Student: The target is an ABM domain-containing protein from Pseudomonas: MSSTASNSIRIRAAQGRADELGEHLNQLLATLRQAPGCLGYELRRDHLDPQRWSVHGQWRSAAEMQAHFNLPAAQGFIDLLARRLACALDFDH

The starting binder is a nanobody: QWQLVESGGGLVQAGGSLRLSCTASGFTVSTGYTGWYRQTAGNEREWVAFIYNSGRTIYADSVKGRFTISRDNAKNTVYLQMNSLKPEDTAVYYCATVGGGPDGRFFYWGQGTPVTVSS

A model of the two together, with the target as the first chain:
């Protein structure tokens, strides 16, 4: 029986773009949820600092989670910087 | 094992230049997304520049036109050329990589290199 795995990503919105960031995150996660082994992604807005969003993914195995980030998922999150929607990304595991 | 090692920080007068280096060992920078963050006193880290696995580069508005990120795949090293430095650029600069890691991790930080720009 393989162990499940999870990831967490904290995103700080660019000034004035927190709502737009949330909309783009919903669109990105709809695509990323299709990855092999993905059990789900949750999107939450920080109630104490509404400029902050967090994304929490659940995975059938650590190997499937790693493959997801070694392929296109990192580009999707880094593109938030290129689009000026975010000014910081912090990845945890 | 793996690590990211930043170097090239120091004290420089406004208008001057510095080149920061970030050398990876234990993994290959060209397979991931590597970039620079900086942190000023009392503030959170903010992104500065990233280079994609494809070689595409992106810059924060505050440094665009003054800073250039580049990669030397043979040396497994990413550089940040910082020109026309301003006192506002004073910070600890961190190298970071997303993806491409060897041990199930997908995000790595260096320990940082301090940069001070005096007037």
């Amino acid at each position: 029986m393989s162990s499940t795995a999870s990831n967490s990503i904290r995103i700080r919105a660019a000034q004035g773009r927190a709502d737009e960031l949330g909309e783009h995150l919903n669109q990105l996660l709809a695509t990323l949820r299709q990855a092999p082994g993905c059990l789900g992604y949750e999107l939450r807005r920080d109630h104490l600092d509404p400029q902050r969003w967090s994304v929490h993914g659940q995975w059938r195995s650590a190997a499937e989670m790693q493959a997801h980030f070694n392929l296109p998922a990192a580009q999707g999150f880094i593109d938030l910087l290129a689009r000026r929607l975010a000014c910081a990304l912090d990845f945890d595991h | 094992q793996w690590q990211l090692v930043e170097s090239g920080g120091g004290l420089v007068q406004a208008g001057g230049s510095l080149r920061l280096s970030c050398t990876a060992s234990g993994f290959t920078v060209s397979t991931g997304y590597t970039g620079w963050y900086r942190q000023t006193a009392g503030n959170e880290r903010e992104w500065v520049a990233f280079i994609y696995n494809s070689g595409r580069t992106i810059y924060a508005d505050s440094v665009k036109g003054r800073f250039t990120i580049s990669r030397d795949n043979a040396k497994n090293t990413v550089y940040l050329q910082m020109n026309s430095l301003k006192p506002e650029d004073t910070a600890v600069y961190y190298c970071a990589t997303v993806g491409g890691g060897p041990d199930g991790r997908f995000f790595y930080w260096g320990q940082g290199t301090p940069v001070t720009v005096s007037s």

How does it sit?

Tutor: Every structure and outcome here is a computed prediction, untested by experiment. Numbering is sequential, rather than by an antibody scheme. The binder's Tyr33 in CDR1 and Phe50 and Tyr52 in CDR2 surround Ile78 on a target helix. Framework residues Tyr37 and Trp47 meet a target strand, while CDR3 covers target Phe91.

Student: Binder Tyr33 touches target Ala74, Gln75 and Ile78, hydrogen-bonding to Gln75. What's the binding verdict on p.Tyr33Leu?

Tutor: Indifferent: no real change is predicted, so the starting design remains the current lead. Leucine touches all three without the hydrogen bond, suggesting that bond is dispensable.

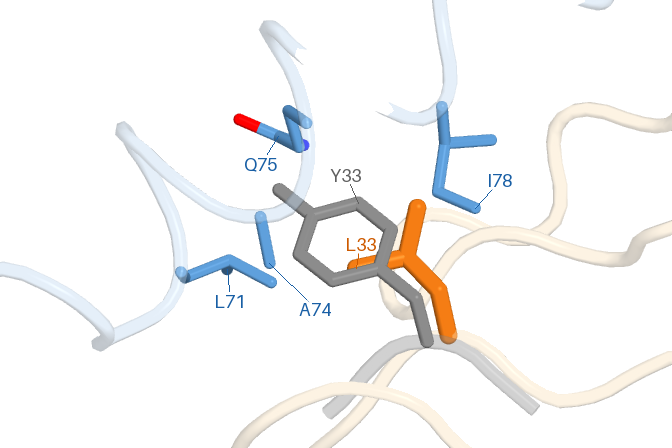
The p.Tyr33Leu site, with the old side chain gray, the new one orange, and target Ala74, Gln75 and Ile78 blue. Only one of the repeated predictions is pictured each time, with dashes for its possible hydrogen bonds; the text goes by what most predictions agree on, which may be fewer bonds.

Student: Binder Tyr52 rests on target Ile78 and hydrogen-bonds to Asp79. Is p.Tyr52Lys enhancing, neutral or detrimental?

Tutor: Strongly detrimental to predicted affinity. No reliable binding arrangement emerges, perhaps because flexible lysine cannot replace the ring's packing.

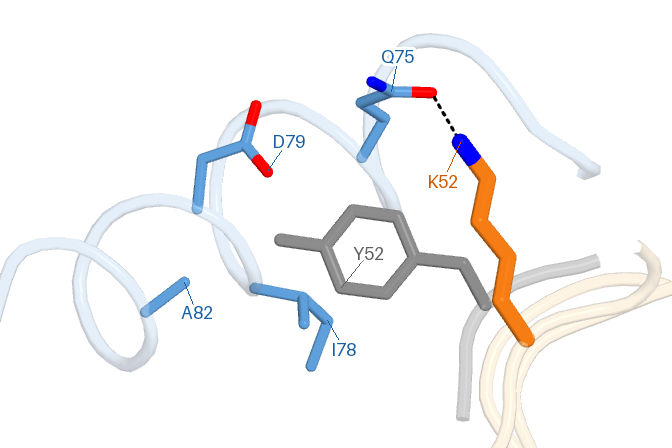
Substitution p.Tyr52Lys beside target Ile78 and Asp79.

Student: Binder Phe50 touches target Ile78 and Leu81; the backbones of CDR3's Gly100 and Gly101 bond to target Asn70 and Gln66. How would p.Phe50Asp, p.Gly100Ala and p.Gly101Ala together change the interaction?

Tutor: They would likely weaken it greatly, leaving the nanobody's placement uncertain. Burying a charge may be costly, though restricting the glycine loop could also contribute.

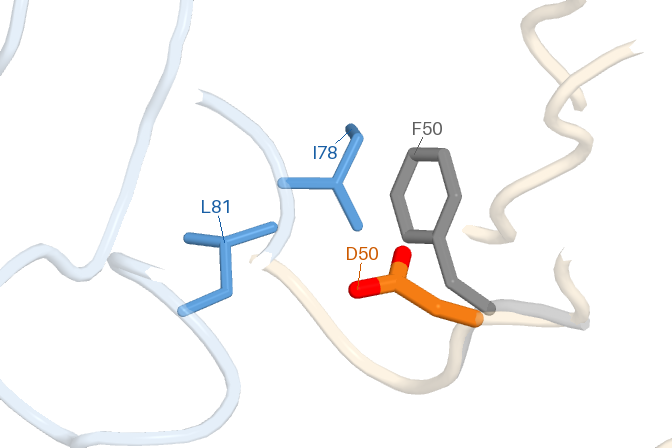
Substitution p.Phe50Asp, overlaid on the earlier pose, near target Ile78 and Leu81.

Student: In CDR2, Tyr59's backbone bonds to target Arg84. In CDR3, Arg105 touches target His93, and Phe106 touches target Asn7, Met65, Phe69, Phe91 and His93. Would p.Tyr59Gln, p.Arg105Tyr and p.Phe106Tyr disrupt binding?

Tutor: Yes, predicted binding weakens. Gln59 keeps the backbone bond, but neither new tyrosine holds a steady contact. The largely hydrophobic pocket may disfavor a hydroxyl at 106, though this mutant doesn't isolate that.

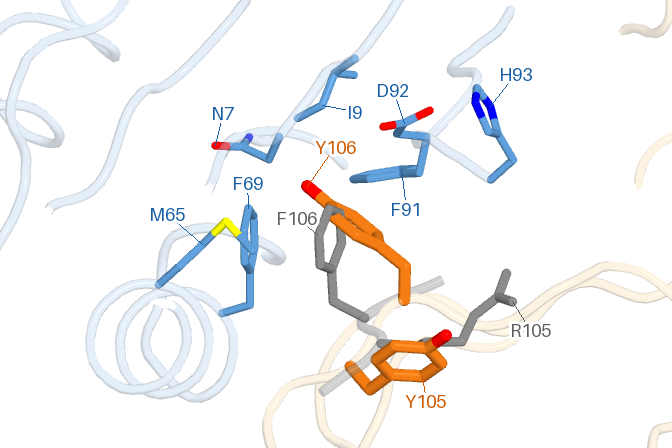
Substitutions p.Arg105Tyr and p.Phe106Tyr near target Phe69, Phe91 and His93.

Student: With p.Tyr52Phe, removing the hydroxyl that bonds to target Asp79, would the binder lose grip?

Tutor: Yes, its modelled grip would loosen greatly. The ring still lies against target Ile78 and also meets Gln75, so the missing hydrogen bond is the likely cause.

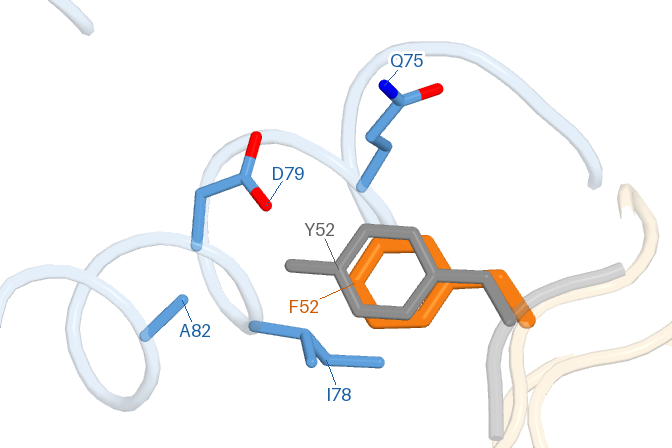
Substitution p.Tyr52Phe beside target Gln75, Ile78 and Asp79.

Student: Binder Tyr52 contacts target Ile78 and Asp79, Tyr59 target Arg84, and Arg105 target His93. What happens to binding with p.Tyr52Arg, p.Tyr59Gln and p.Arg105Asn?

Tutor: It likely drops sharply, with no dependable pose to inspect. Losing Tyr52 could suffice, judging by its single mutants.

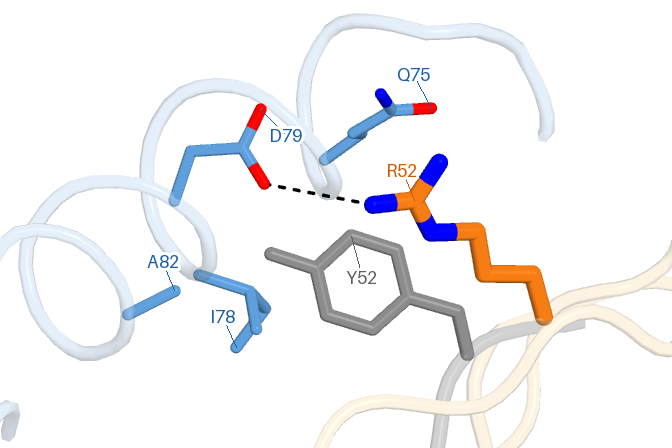
Substitution p.Tyr52Arg near target Ile78 and Asp79.

Student: CDR2's Arg56 forms a salt bridge with target Asp79. What's the verdict on p.Arg56Phe?

Tutor: Unfavorable: weaker predicted binding. Phenylalanine finds no lasting contact. Binder Val98 gains one with target Ile78, apparently too little to replace the charge pairing.

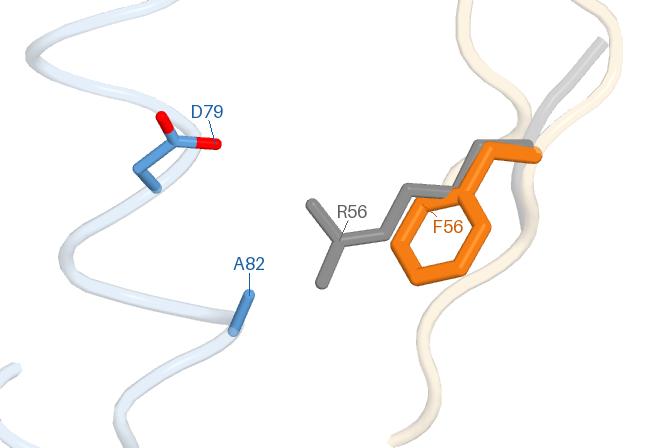
Substitution p.Arg56Phe beside target Asp79 and Ala82.

Student: Binder Tyr52, Gly100 and Gly104 hydrogen-bond to target Asp79, Asn70 and Gln66 respectively, and Arg105 touches target His93. How would you classify p.Tyr52Phe, p.Gly100Thr, p.Gly104Ala and p.Arg105Asp together?

Tutor: Highly detrimental to computed affinity. No convincing complex forms. The tyrosine substitution is damaging alone, so the loop's share is unclear.

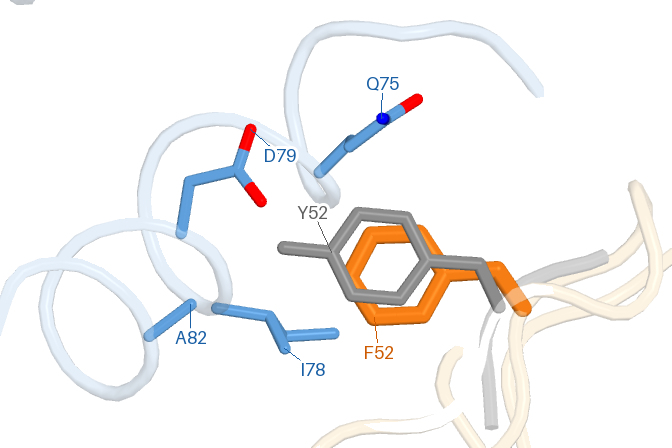
Substitution p.Tyr52Phe with target Ile78 and Asp79.

Student: Binder Arg105 leans on target His93. How would p.Arg105Lys change the interaction?

Tutor: It is predicted to strengthen it, and this mutant becomes the current lead. Lysine keeps both the positive charge and that contact, so the contacts don't explain the gain.

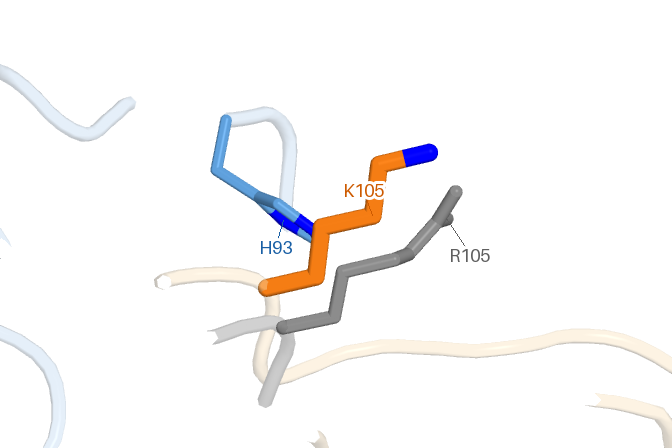
Substitution p.Arg105Lys beside target His93.

Student: In CDR3, Asp103 grazes target Gln66, Gly104 bonds to it, and Phe106 fills the pocket by target Phe91. Would p.Asp103Gln, p.Gly104Thr and p.Phe106Thr disrupt binding?

Tutor: Yes, severely, according to the prediction. Gln103 reaches target Ala63, but Thr104 has no stable partner and Thr106 keeps only target Met65 and Phe69. Threonine probably underfills the pocket, though the other substitutions may contribute.

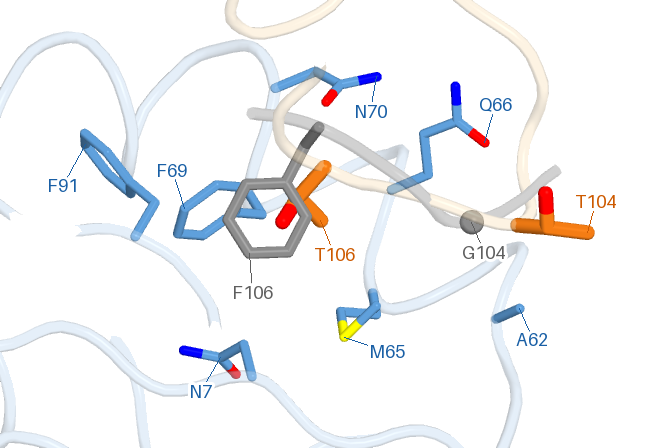
Substitutions p.Phe106Thr and p.Gly104Thr near target Met65, Gln66 and Phe69.

Student: Binder Tyr52 bonds to target Asp79, Ile58 touches target Ala82, Val98 meets target Ala74 and Phe91, and Asp103 brushes target Gln66. Would a mutant with p.Tyr52Phe, p.Ile58Thr, p.Val98Ala and p.Asp103Pro lose grip?

Tutor: Yes, its predicted grip would loosen drastically, and its position is unresolved. Trimming hydrophobic side chains may compound the loss of the hydroxyl.

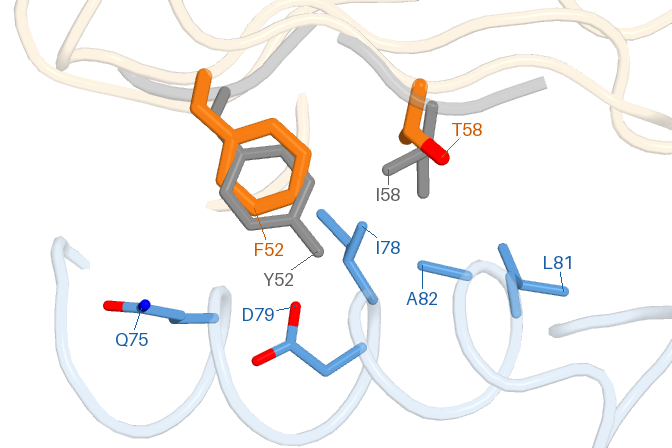
Substitutions p.Tyr52Phe and p.Ile58Thr near target Asp79 and Ala82.

Student: CDR1's Thr31 skims target Asn70. CDR3's Val98 and Phe107 touch target Phe91, with Val98 also on target Ala74. What happens with p.Thr31Asn, p.Val98Ile and p.Phe107Gly?

Tutor: Binding likely goes up, and all three join the current lead. Asn31 has no steady partner, Ile98 keeps target Phe91, and Gly107 only brushes it. Binder Phe106 gains target Ile9 and Phe77 while losing Asn7, and framework Trp109 bonds to target Phe91's backbone. Removing a bulky ring may let the loop settle differently, but no substitution earns the credit alone.

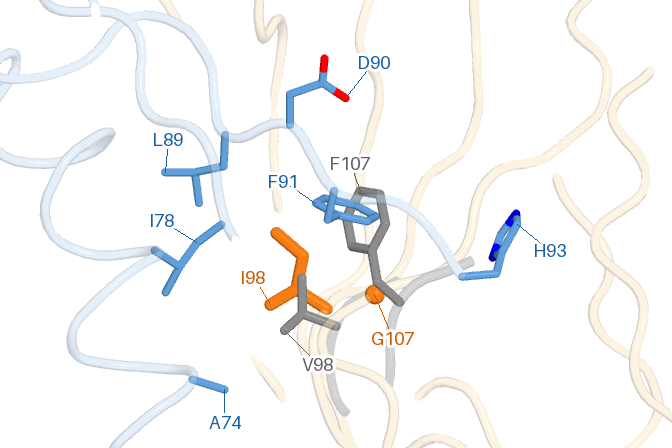
Substitutions p.Val98Ile and p.Phe107Gly around target Phe91.

Student: Binder Gly104 now just grazes the target helix around Gln66, Lys105 touches target His93, and Phe106 meets target Ile9, Phe69, Phe77 and Phe91. What's the verdict on p.Gly104Arg, p.Lys105Asp and p.Phe106Met?

Tutor: Unfavorable: weaker binding is expected. Arg104 holds nothing steadily, Asp105 scarcely reaches target His93, and Met106 retains only target Phe69 and Phe91. Poorer pocket filling and the charge reversal are both plausible causes.

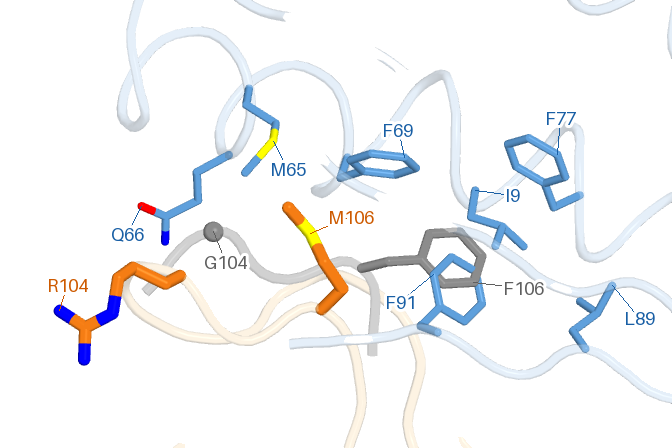
Substitutions p.Phe106Met and p.Gly104Arg near target Phe69, Phe77 and Phe91.

Student: Binder Phe50, Tyr52 and Ile58 line the target helix from Ile78 to Ala82, while Gly101 skims target Gln66 and Asn70. How would you classify p.Phe50Gly, p.Tyr52Arg, p.Ile58Lys and p.Gly101Phe?

Tutor: Very detrimental to modelled affinity. Arg52 forms a salt bridge with target Asp79, but the other new residues make little contact, and binder Tyr33 loses target Ala74 and Gln75. Charge pairing seemingly cannot offset so much lost packing.

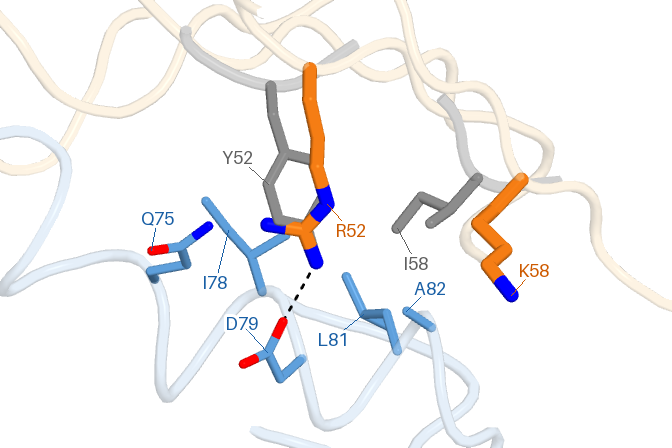
Substitutions p.Tyr52Arg and p.Ile58Lys near target Ile78, Asp79 and Ala82.

Student: Binder Ile98 and Phe106 both press on target Phe91, and Gly101 lightly touches target Gln66 and Asn70. How would p.Ile98Lys, p.Gly101Tyr and p.Phe106Val change the interaction?

Tutor: They would likely weaken it severely. No trustworthy pose results, but a charge and a smaller side chain plausibly suit this hydrophobic patch poorly.

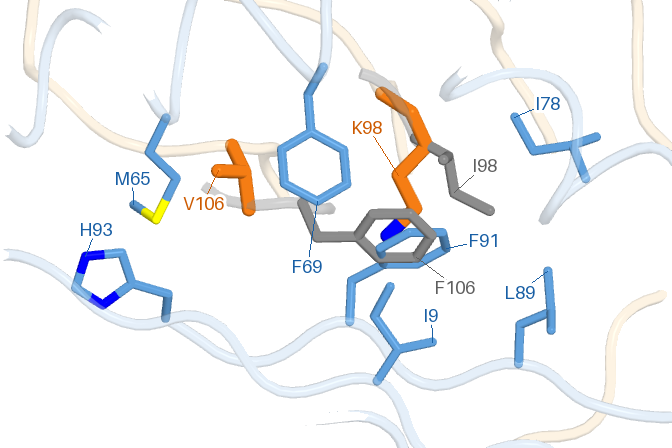
Substitutions p.Phe106Val and p.Ile98Lys near target Phe69, Ile78 and Phe91.

Student: CDR1's Gly32 and Thr34 lack steady contacts, Tyr33 touches target Ala74, Gln75 and Ile78, and Phe50 touches target Ile78 and Leu81. Would p.Gly32Asn, p.Tyr33Leu, p.Thr34Val and p.Phe50Trp disrupt binding?

Tutor: No, predicted binding improves greatly, making this the current lead. Asn32 grazes target Asn70, Leu33 keeps target Gln75 and Ile78, and Val34 remains without a partner. Trp50 spans target Ile78 and Phe91, while framework Tyr37 and Arg45 gain target Phe91 and Asp90 respectively. The larger ring may usefully bridge helix and strand, though its effect isn't isolated.

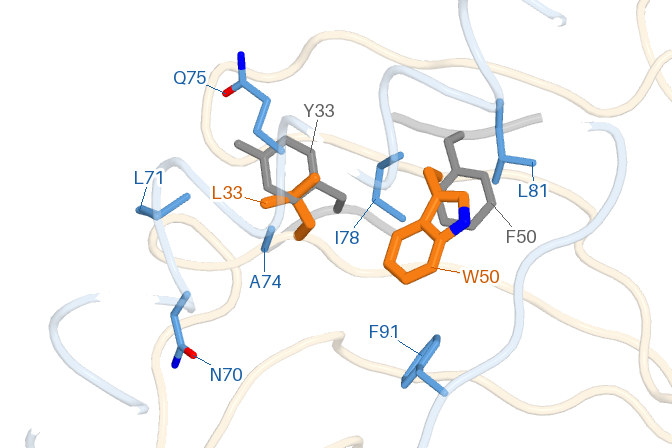
Substitutions p.Tyr33Leu and p.Phe50Trp near target Gln75, Ile78 and Phe91.

Student: Binder Trp50 makes that bridge, Ile58 touches target Ala82, Pro102 skims target Ala62 and Gln66, and Gly107 brushes target Phe91. Would p.Trp50Tyr, p.Ile58Gln, p.Pro102Asn and p.Gly107Arg loosen the grip?

Tutor: Yes, a much looser grip is predicted, with no clear docking position. Lost helix packing or a reshaped CDR3 could be responsible.

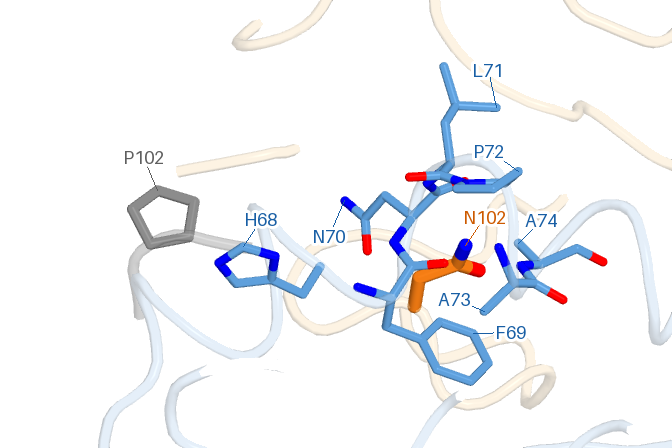
Substitution p.Pro102Asn, overlaid on the earlier pose, near target Phe69, Asn70 and Leu71.

Student: In the current lead, Tyr52 touches target Gln75 and Ile78 and bonds to Asp79. What happens with p.Tyr52Lys here?

Tutor: Binding likely falls steeply. Lys52 pairs with target Asp79, but the ring's packing disappears, binder Arg56 loses its own bridge to Asp79, and binder Tyr59 loses its bond to target Arg84. Lysine seems to displace an existing salt bridge rather than add one.

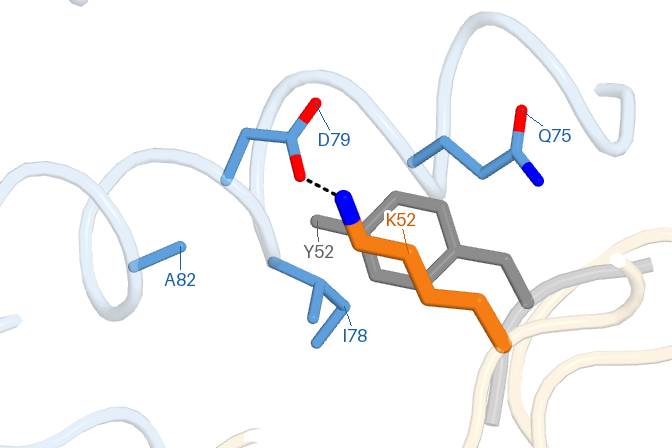
Substitution p.Tyr52Lys beside target Gln75, Ile78 and Asp79.

Student: Which design is best overall?

Tutor: The one carrying p.Thr31Asn, p.Gly32Asn, p.Tyr33Leu, p.Thr34Val, p.Phe50Trp, p.Val98Ile, p.Arg105Lys and p.Phe107Gly, predicted to bind far better than the start: QWQLVESGGGLVQAGGSLRLSCTASGFTVSNNLVGWYRQTAGNEREWVAWIYNSGRTIYADSVKGRFTISRDNAKNTVYLQMNSLKPEDTAVYYCATIGGGPDGKFGYWGQGTPVTVSS

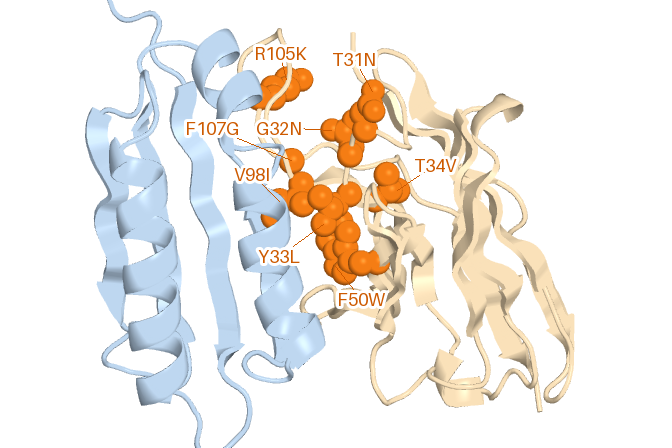
The final complex, with the target pale blue, the binder pale orange and the substituted side chains as orange spheres.

Student: What does this target want from a binder?

Tutor: The predictions favor hydrophobic cover over target Ile78 and Phe91, with polar partners for target Asp79. Single substitutions give the clearest lessons: binder position 52 prefers tyrosine, apparently for both ring and hydroxyl; 56 prefers salt-bridging arginine to phenylalanine; 105 prefers lysine to arginine; and 33 accepts leucine or tyrosine.

Combined substitutions suggest, less firmly, a large aromatic such as tryptophan at binder position 50, a branched hydrophobic residue at 98 and phenylalanine at 106, while 107 can do without a ring. Framework Tyr37 and Trp47 hold the target strand through hydrogen bonds to its backbone.

The predictions argue against replacing binder Tyr52, even with a positive charge that could pair with target Asp79. More tentatively, avoid shrinking binder residues 50 and 106 or placing charges against the target's hydrophobic patch.